Q: What surface does the binder cover on this target, a gluconate 2-dehydrogenase subunit 3 family protein from Chloroflexota?

Target: MPTIDRQLTDVDRVVLTRVMDLIIPPAGDFPGAGGLGLAERLERASMRYGRLRSGLLTVLDAMSLDIASRIEGGFAALDEERQIAAVASVESDLPIQFSEFVELVYETYYTNSRVYEHIGWAGRPPQPEGFDLKPWDPTILEKIRTREPFWRGVR

Starting binder: LRYRAFVGRRKDDPSVLYILIEKDGQWTALSARLDGSISVRFPDADEVLALQESGEVELHEAR

This is the structural model for those sequences.
């Protein structure tokens, strides 16, 4: 049963930001995915496909029901060990939806210009921000580029 | 959280980004292009190894 579409609350964004940092944590002086302030961009990216939107909302709804979080006054009040346990429990219960959420985290992080600059990659990140001028038929472009087996075609 | 990630750019077209994510032997492979399209594949380990060995992309373990 898909989760009913809804706006993220301020609490949702706090949880999302922290979970993003648990998935891609800071390294040295460079922030993690949450610390880069990418939660709003991730939310926008989820709108690209229904499965991604549903995955995000389903994960956030499940996080809101975590018992340790509710006892301690919110997810952010838990220590890191308990935060990781709460996330792992959601992943175990909802593996498909959590995988879709992880796609969003990694695509959002590794298409960010600050991340590109940090790792020394020249040029613009692949996912343009602000204006998404879509090809007239992305399926045709995907068919040419992604269905050809640059993995040698083994499944 | 035990995700492993591998990233790289296509050698003949660095505007194409590959992101591979692994957990418990299951792989998700994203390829992102400048037009904003993202392709998702779910390769097995042999397909990931074949990509690495092909020289199409130099994958580096990421965080």
């Amino acid at each position: 049963m898909p989760t009913i579409d809804r706006q993220l609350t301020d609490v949702d964004r706090v949880v999302l930001t922290r979970v993003m940092d648990l998935i891609i944590p800071p390294a040295g002086d460079f922030p993690g995915a949450g610390g880069l302030g990418l939660a709003e961009r991730l939310e926008r990216a989820s709108m690209r496909y229904g499965r991604l939107r549903s995955g995000l909302l389903t994960v956030l709804d499940a996080m809101s029901l975590d018992i340790a979080s509710r006892i301690e006054g919110g997810f952010a009040a838990l220590d890191e060990e308990r935060q990781i346990a709460a996330v792992a429990s959601v992943e175990s219960d909802l593996p498909i939806q959590f995988s879709e959420f992880v796609e969003l985290v990694y695509e959002t992080y590794y298409t960010n210009s600050r991340v590109y600059e940090h790792i020394g990659w020249a040029g613009r990140p692949p996912q343009p921000e602000g204006f998404d001028l879509k090809p007239w038929d992305p399926t045709i472009l995907e068919k040419i580029r992604t269905r050809e087996p640059f993995w040698r075609g083994v499944r | 959280l035990r995700y492993r990630a591998f990233v790289g750019r296509r050698k003949d077209d660095p505007s194409v980004l590959y992101i591979l994510i692994e957990k418990d032997g299951q792989w998700t492979a994203l390829s992102a292009r400048l037009d904003g399209s993202i392709s998702v594949r779910f390769p097995d380990a042999d397909e990931v190894l074949a990509l690495q060995e092909s020289g199409e992309v130099e994958l580096h373990e990421a965080r």

A: The 63-residue minibinder lays its strands across a largely helical surface, including the target's aromatic Tyr106, Tyr110 and Trp121 and acidic Glu91, Glu103 and Glu107. All structures and binding outcomes here are computed, not measured. Each design alters the current lead, initially the starting binder, and succeeds it only by coming out ahead.

Q: What happens with the binder's Phe42 to Met and Glu56 to Val?

A: The design comes out far behind in the prediction. Both lie in loops. Phe42 grazes target Glu103, Met42 grazes target Ser99 instead, and position 56 makes no lasting contact either way. The binder repositions, but these faint contacts leave the loss unexplained.

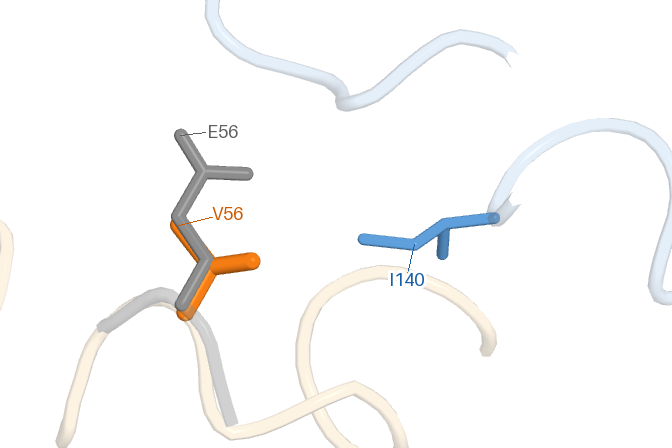
Glu56 to Val near target Ile140, with old side chains gray, new ones orange and target residues blue. Only one of the repeated predictions is pictured each time, with dashes for its possible hydrogen bonds; the text counts only contacts that most of the models share.

Q: And Arg41 to Glu with Glu47 to Arg?

A: The prediction is essentially unchanged. Strand residue Arg41 rests on target Trp151, which helix residue Glu47 brushes. Neither replacement keeps a contact, and binder Leu51 also leaves Trp151, suggesting this patch is dispensable here.

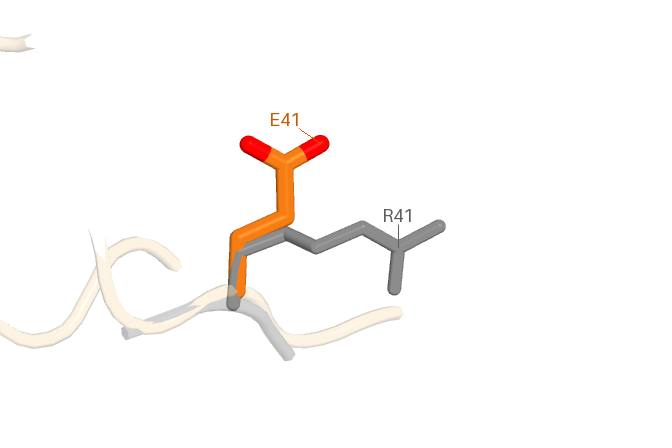
Arg41 to Glu, with no target residue close enough to show.

Q: What about Gln26 to Lys and Phe42 to Tyr?

A: The calculation favors this design, which becomes the current lead. Tyrosine keeps the ring and adds a hydroxyl, turning a glancing contact with target Glu103 into a hydrogen bond. That plausibly helps, though Lys26, on a strand and as uninvolved with the target as Gln26, may contribute indirectly.

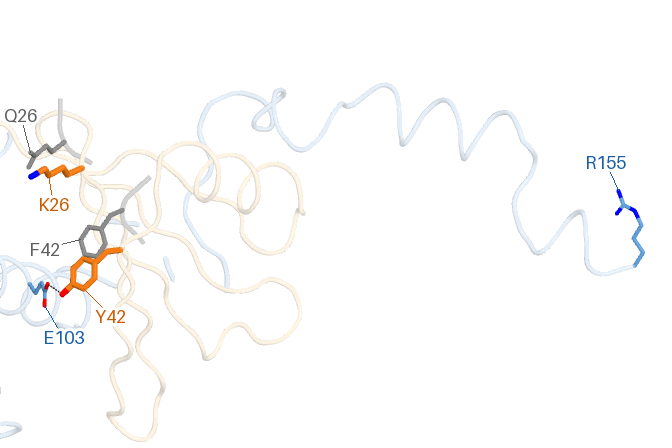
Phe42 to Tyr and Gln26 to Lys, with target Glu103 and Arg155.

Q: How do Ile21 to Ala and Arg63 to Trp fare?

A: They are strongly disfavored, and no reliable binding arrangement emerges. In the lead, strand residue Ile21 lies against target Tyr106. Terminal Arg63 hydrogen-bonds to target Tyr109 and the backbone of Pro25 and Pro31, rests on Ala27, and bonds through its own backbone to Tyr110. Disturbing either position could be responsible.

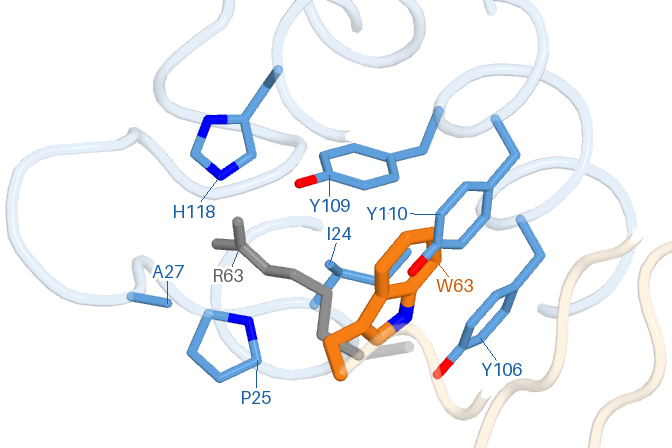
Arg63 to Trp overlaid on the lead's arrangement, near target Pro25, Tyr109 and Tyr110.

Q: What of Ile19 to Val and Arg63 to Leu?

A: This pair is computed to be unfavorable. The shorter strand residue Val19 keeps target Tyr110 but loses Tyr106. Leu63, whose side chain cannot hydrogen-bond, only skims target Pro25. Both losses may matter.

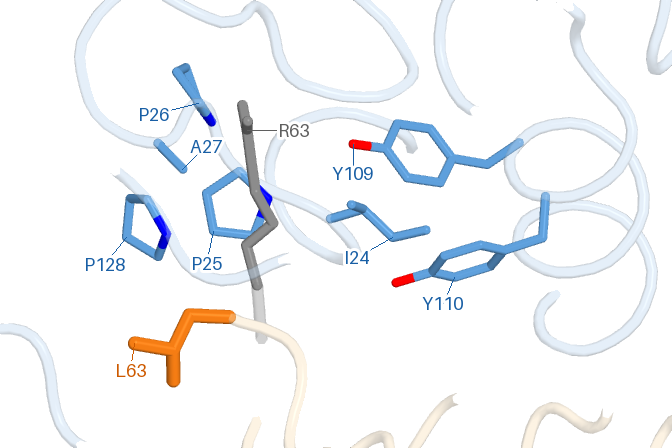
Arg63 to Leu, with target Pro25, Ala27 and Tyr109.

Q: And Leu17 to Phe with Arg63 to Gln?

A: The prediction puts it far behind. At strand position 17, the larger ring keeps target Trp121 but trades Tyr110 for Tyr116. Gln63 stays against target Ala27 yet reproduces none of arginine's hydrogen bonds, despite being polar.

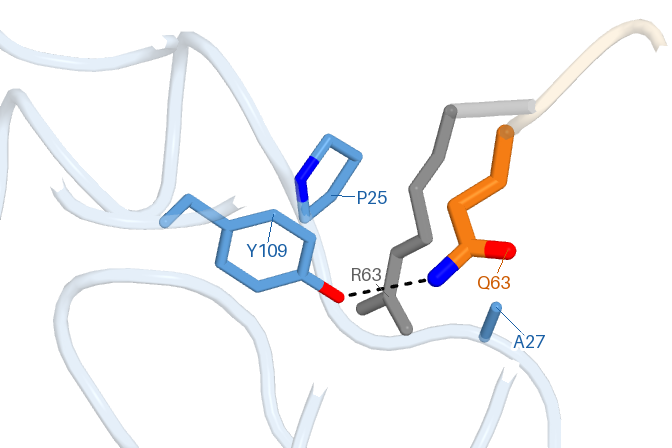
Arg63 to Gln, with target Pro25, Ala27 and Tyr109.

Q: What do Arg9 to Gln and Arg63 to Lys do?

A: They are computed to be very unfavorable. Strand residue Arg9 hydrogen-bonds to target Tyr116 and the Arg124 backbone and lies against Tyr116 and Trp121; Gln9 retains only Trp121. Lys63 merely brushes target Ala27. Polar anchoring is thus lost at both positions.

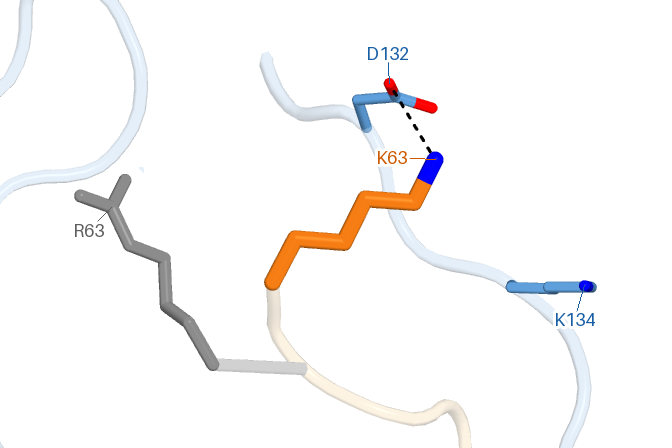
Arg63 to Lys, with target Asp132 and Lys134.

Q: How about Leu17 to Val and Leu30 to Phe?

A: The calculation heavily disfavors them. Val17 exchanges target Tyr110 and Trp121 for Tyr116, while Phe30, on the neighboring strand, keeps leucine's contacts with target Glu103 and Glu107. Binder Ile19 also loses target Tyr106. The altered shapes may seat the sheet poorly, despite new hydrogen bonds elsewhere.

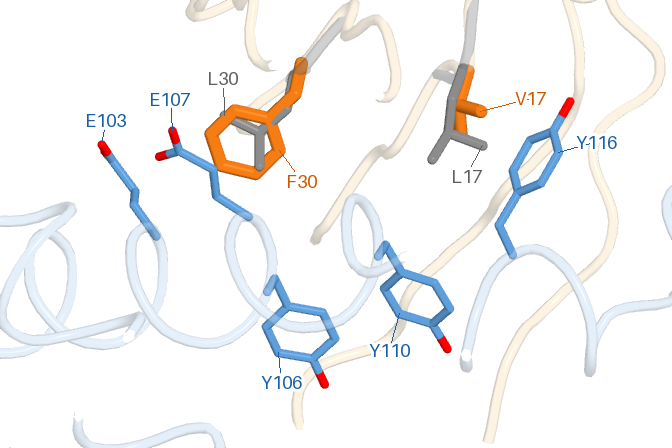
Leu17 to Val and Leu30 to Phe, with target Glu103, Glu107, Tyr110 and Tyr116.

Q: And Gln52 to Asn with Arg63 to Lys?

A: This design falls far behind in the prediction. Helix position 52 has no stable target contact before or after, whereas Lys63 keeps only target Ala27 and loses the hydrogen bonds. That points toward position 63: positive charge alone apparently cannot substitute for arginine's branched hydrogen-bonding group.

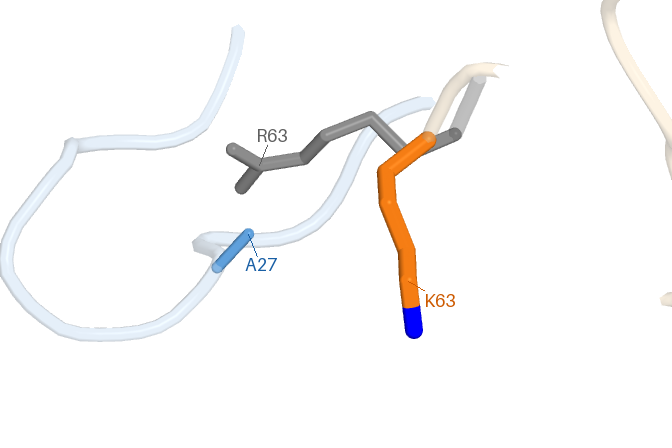
Arg63 to Lys beside target Ala27.

Q: What follows from His60 to Phe and Arg63 to Phe?

A: The pair is disfavored by the calculation. Loop residue His60 rests against target Pro126, Gln127 and Pro128, which Phe60 leaves. Phe63 only grazes target Ile24, Tyr106 and Tyr110, seemingly a poor exchange for hydrogen bonds.

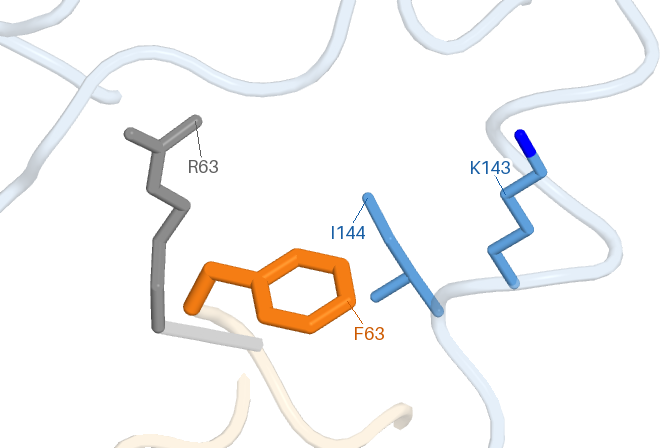
Arg63 to Phe, with target Lys143 and Ile144.

Q: What about Lys23 to Arg and Thr28 to Ser?

A: This design comes out ahead in the prediction and becomes the current lead. Both are strand positions. Arg23 preserves lysine's salt bridge to target Glu91, though not its packing. Ser28 sits against target Glu103 as threonine does and adds a hydrogen bond, while binder Tyr42 also settles against Glu103. Better pairing with that acid may explain the gain, but neither replacement is isolated.

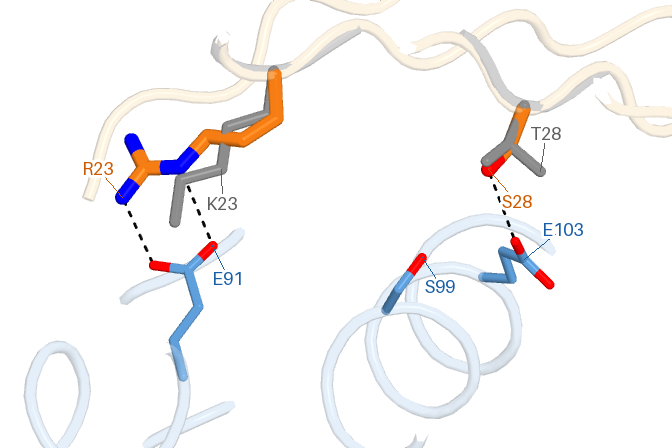
Lys23 to Arg and Thr28 to Ser, with target Glu91, Ser99 and Glu103.

Q: And Trp27 to Tyr with His60 to Arg?

A: The calculation is about neutral, so neither is kept. Strand position 27 makes no lasting target contact with either ring. His60 has none in this lead, and Arg60 gains a hydrogen bond to the target's Ile119 backbone without evident benefit.

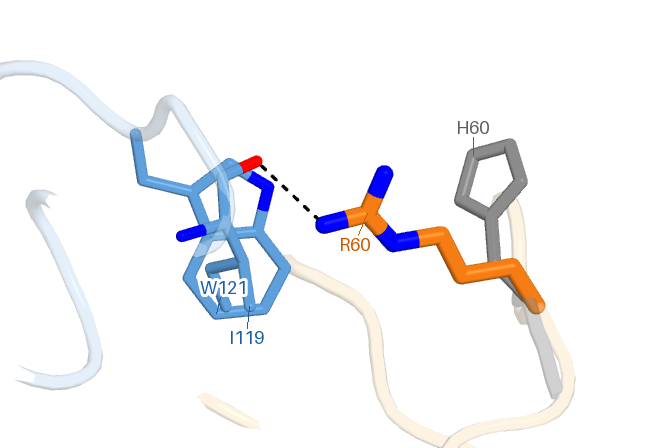
His60 to Arg, with target Ile119 and Trp121.

Q: How do Tyr42 to Arg and Glu56 to Pro turn out?

A: They are computed to be highly unfavorable. Arg42 forms a salt bridge with target Glu103 in place of tyrosine's hydrogen bond and packing. Pro56 loses glutamate's light contact with target Trp151 and Arg152. The missing ring may matter, or proline may constrain its loop.

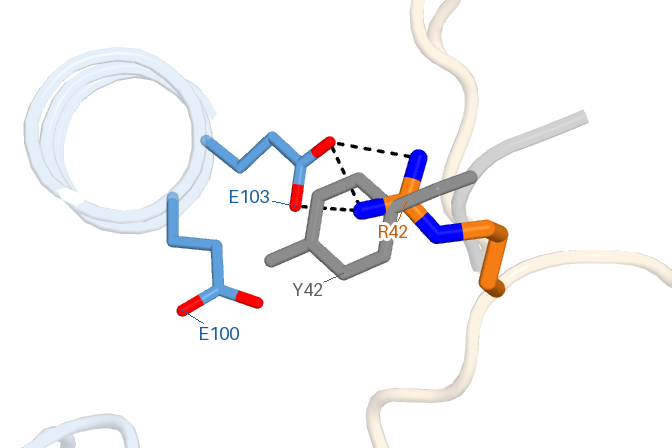
Tyr42 to Arg, with target Glu100 and Glu103.

Q: What about Ser28 to Pro and Leu30 to Ile?

A: The design lands far behind in the prediction. Pro28 still meets target Glu103 but loses the hydrogen bond, and Ile30 keeps Glu103 but loses Glu107. Proline also lacks a backbone NH and may distort this strand.

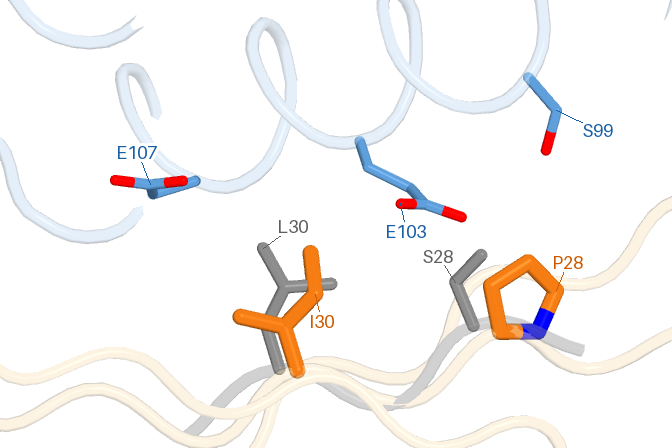
Ser28 to Pro and Leu30 to Ile, with target Ser99, Glu103 and Glu107.

Q: And Leu1 to Ile with Asp35 to Ser?

A: The calculation disfavors them. At the binder's tip, Ile1 keeps target Val87 but exchanges Leu22 and Ile23 for Ile84. Loop position 35 loses its slight contact with target Glu129. As the binder moves, its Tyr42 also loses the hydrogen bond to target Glu103, so the cost may be distributed.

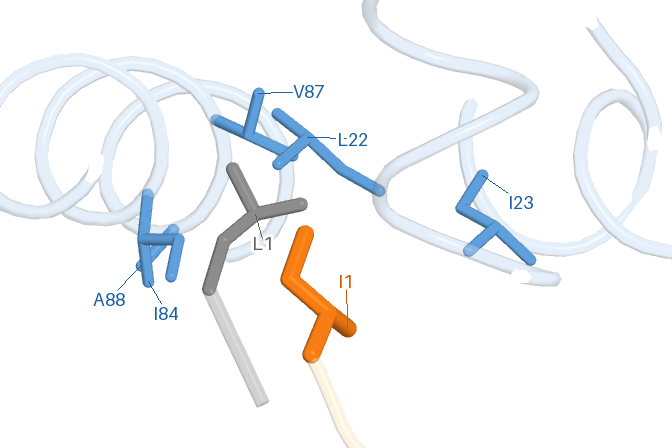
Leu1 to Ile, with target Leu22, Ile23, Ile84 and Val87.

Q: What happens with Ala32 to His and Tyr42 to Ala?

A: They come out behind in the prediction. Strand residue Ala32 touches target Pro126, while the bulkier histidine meets Glu107 and Thr111 instead. Ala42 loses all contact with target Glu103, consistent with tyrosine being useful, though His32 could share the cost.

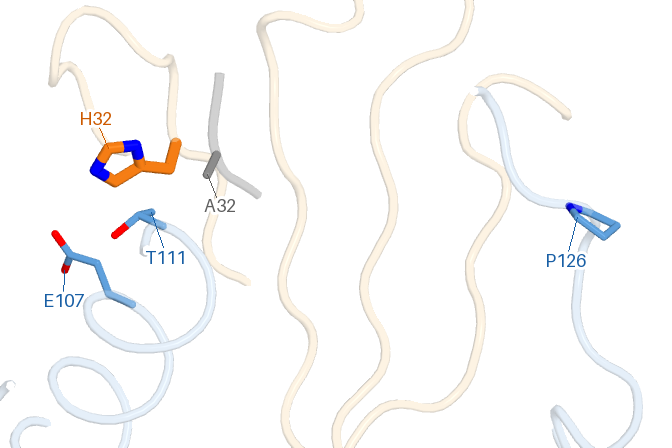
Ala32 to His, with target Glu107, Thr111 and Pro126.

Q: And Ile38 to Leu with Ala50 to Val?

A: The prediction stays about level, and the lead stands. Strand residue Ile38 nestles against target Arg48, Glu107 and Pro128, but Leu38 only brushes Arg48. Helix position 50 loses target Ile140, and binder Tyr42 loses its hydrogen bond to target Glu103. New packing elsewhere, including binder Tyr3 on target Ile23, may compensate.

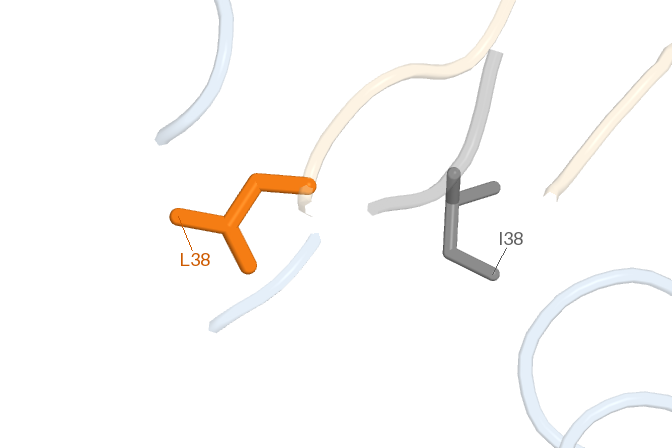
Ile38 to Leu, with no target residue close enough to show.

Q: Which design is best overall?

A: The one carrying Lys23 to Arg, Gln26 to Lys, Thr28 to Ser and Phe42 to Tyr. It comes out far ahead of the start, with a confidently predicted interface.

Final binder: LRYRAFVGRRKDDPSVLYILIERDGKWSALSARLDGSISVRYPDADEVLALQESGEVELHEAR

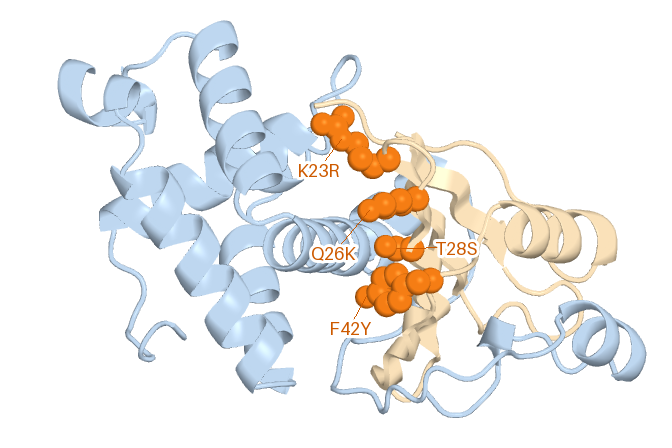
The final complex, with the target pale blue, the binder pale orange and the changed side chains as orange spheres.

Q: What does this target want from a binder?

A: The predictions favor aliphatic strand residues against its aromatic patch: binder Val7, Leu17, Ile19 and Ile21 across target Tyr106, Tyr110 and Trp121, with binder Arg9 alongside. Binder Leu30 covers target Glu103 and Glu107, and binder Leu1 meets target Leu22, Ile23 and Val87.

Around that core, they favor hydroxyls at binder positions 28 and 42 for target Glu103, a positive side chain at 23 for target Glu91, and arginine at 63. Every design replacing Arg63 falls behind, even with lysine.

They argue against resizing the central hydrophobic residues, removing the ring at 42 or introducing proline at 28, while contacts at 38, 41, 47 and 50 appear more negotiable. Since the replacements come in pairs, each single-position preference remains an inference.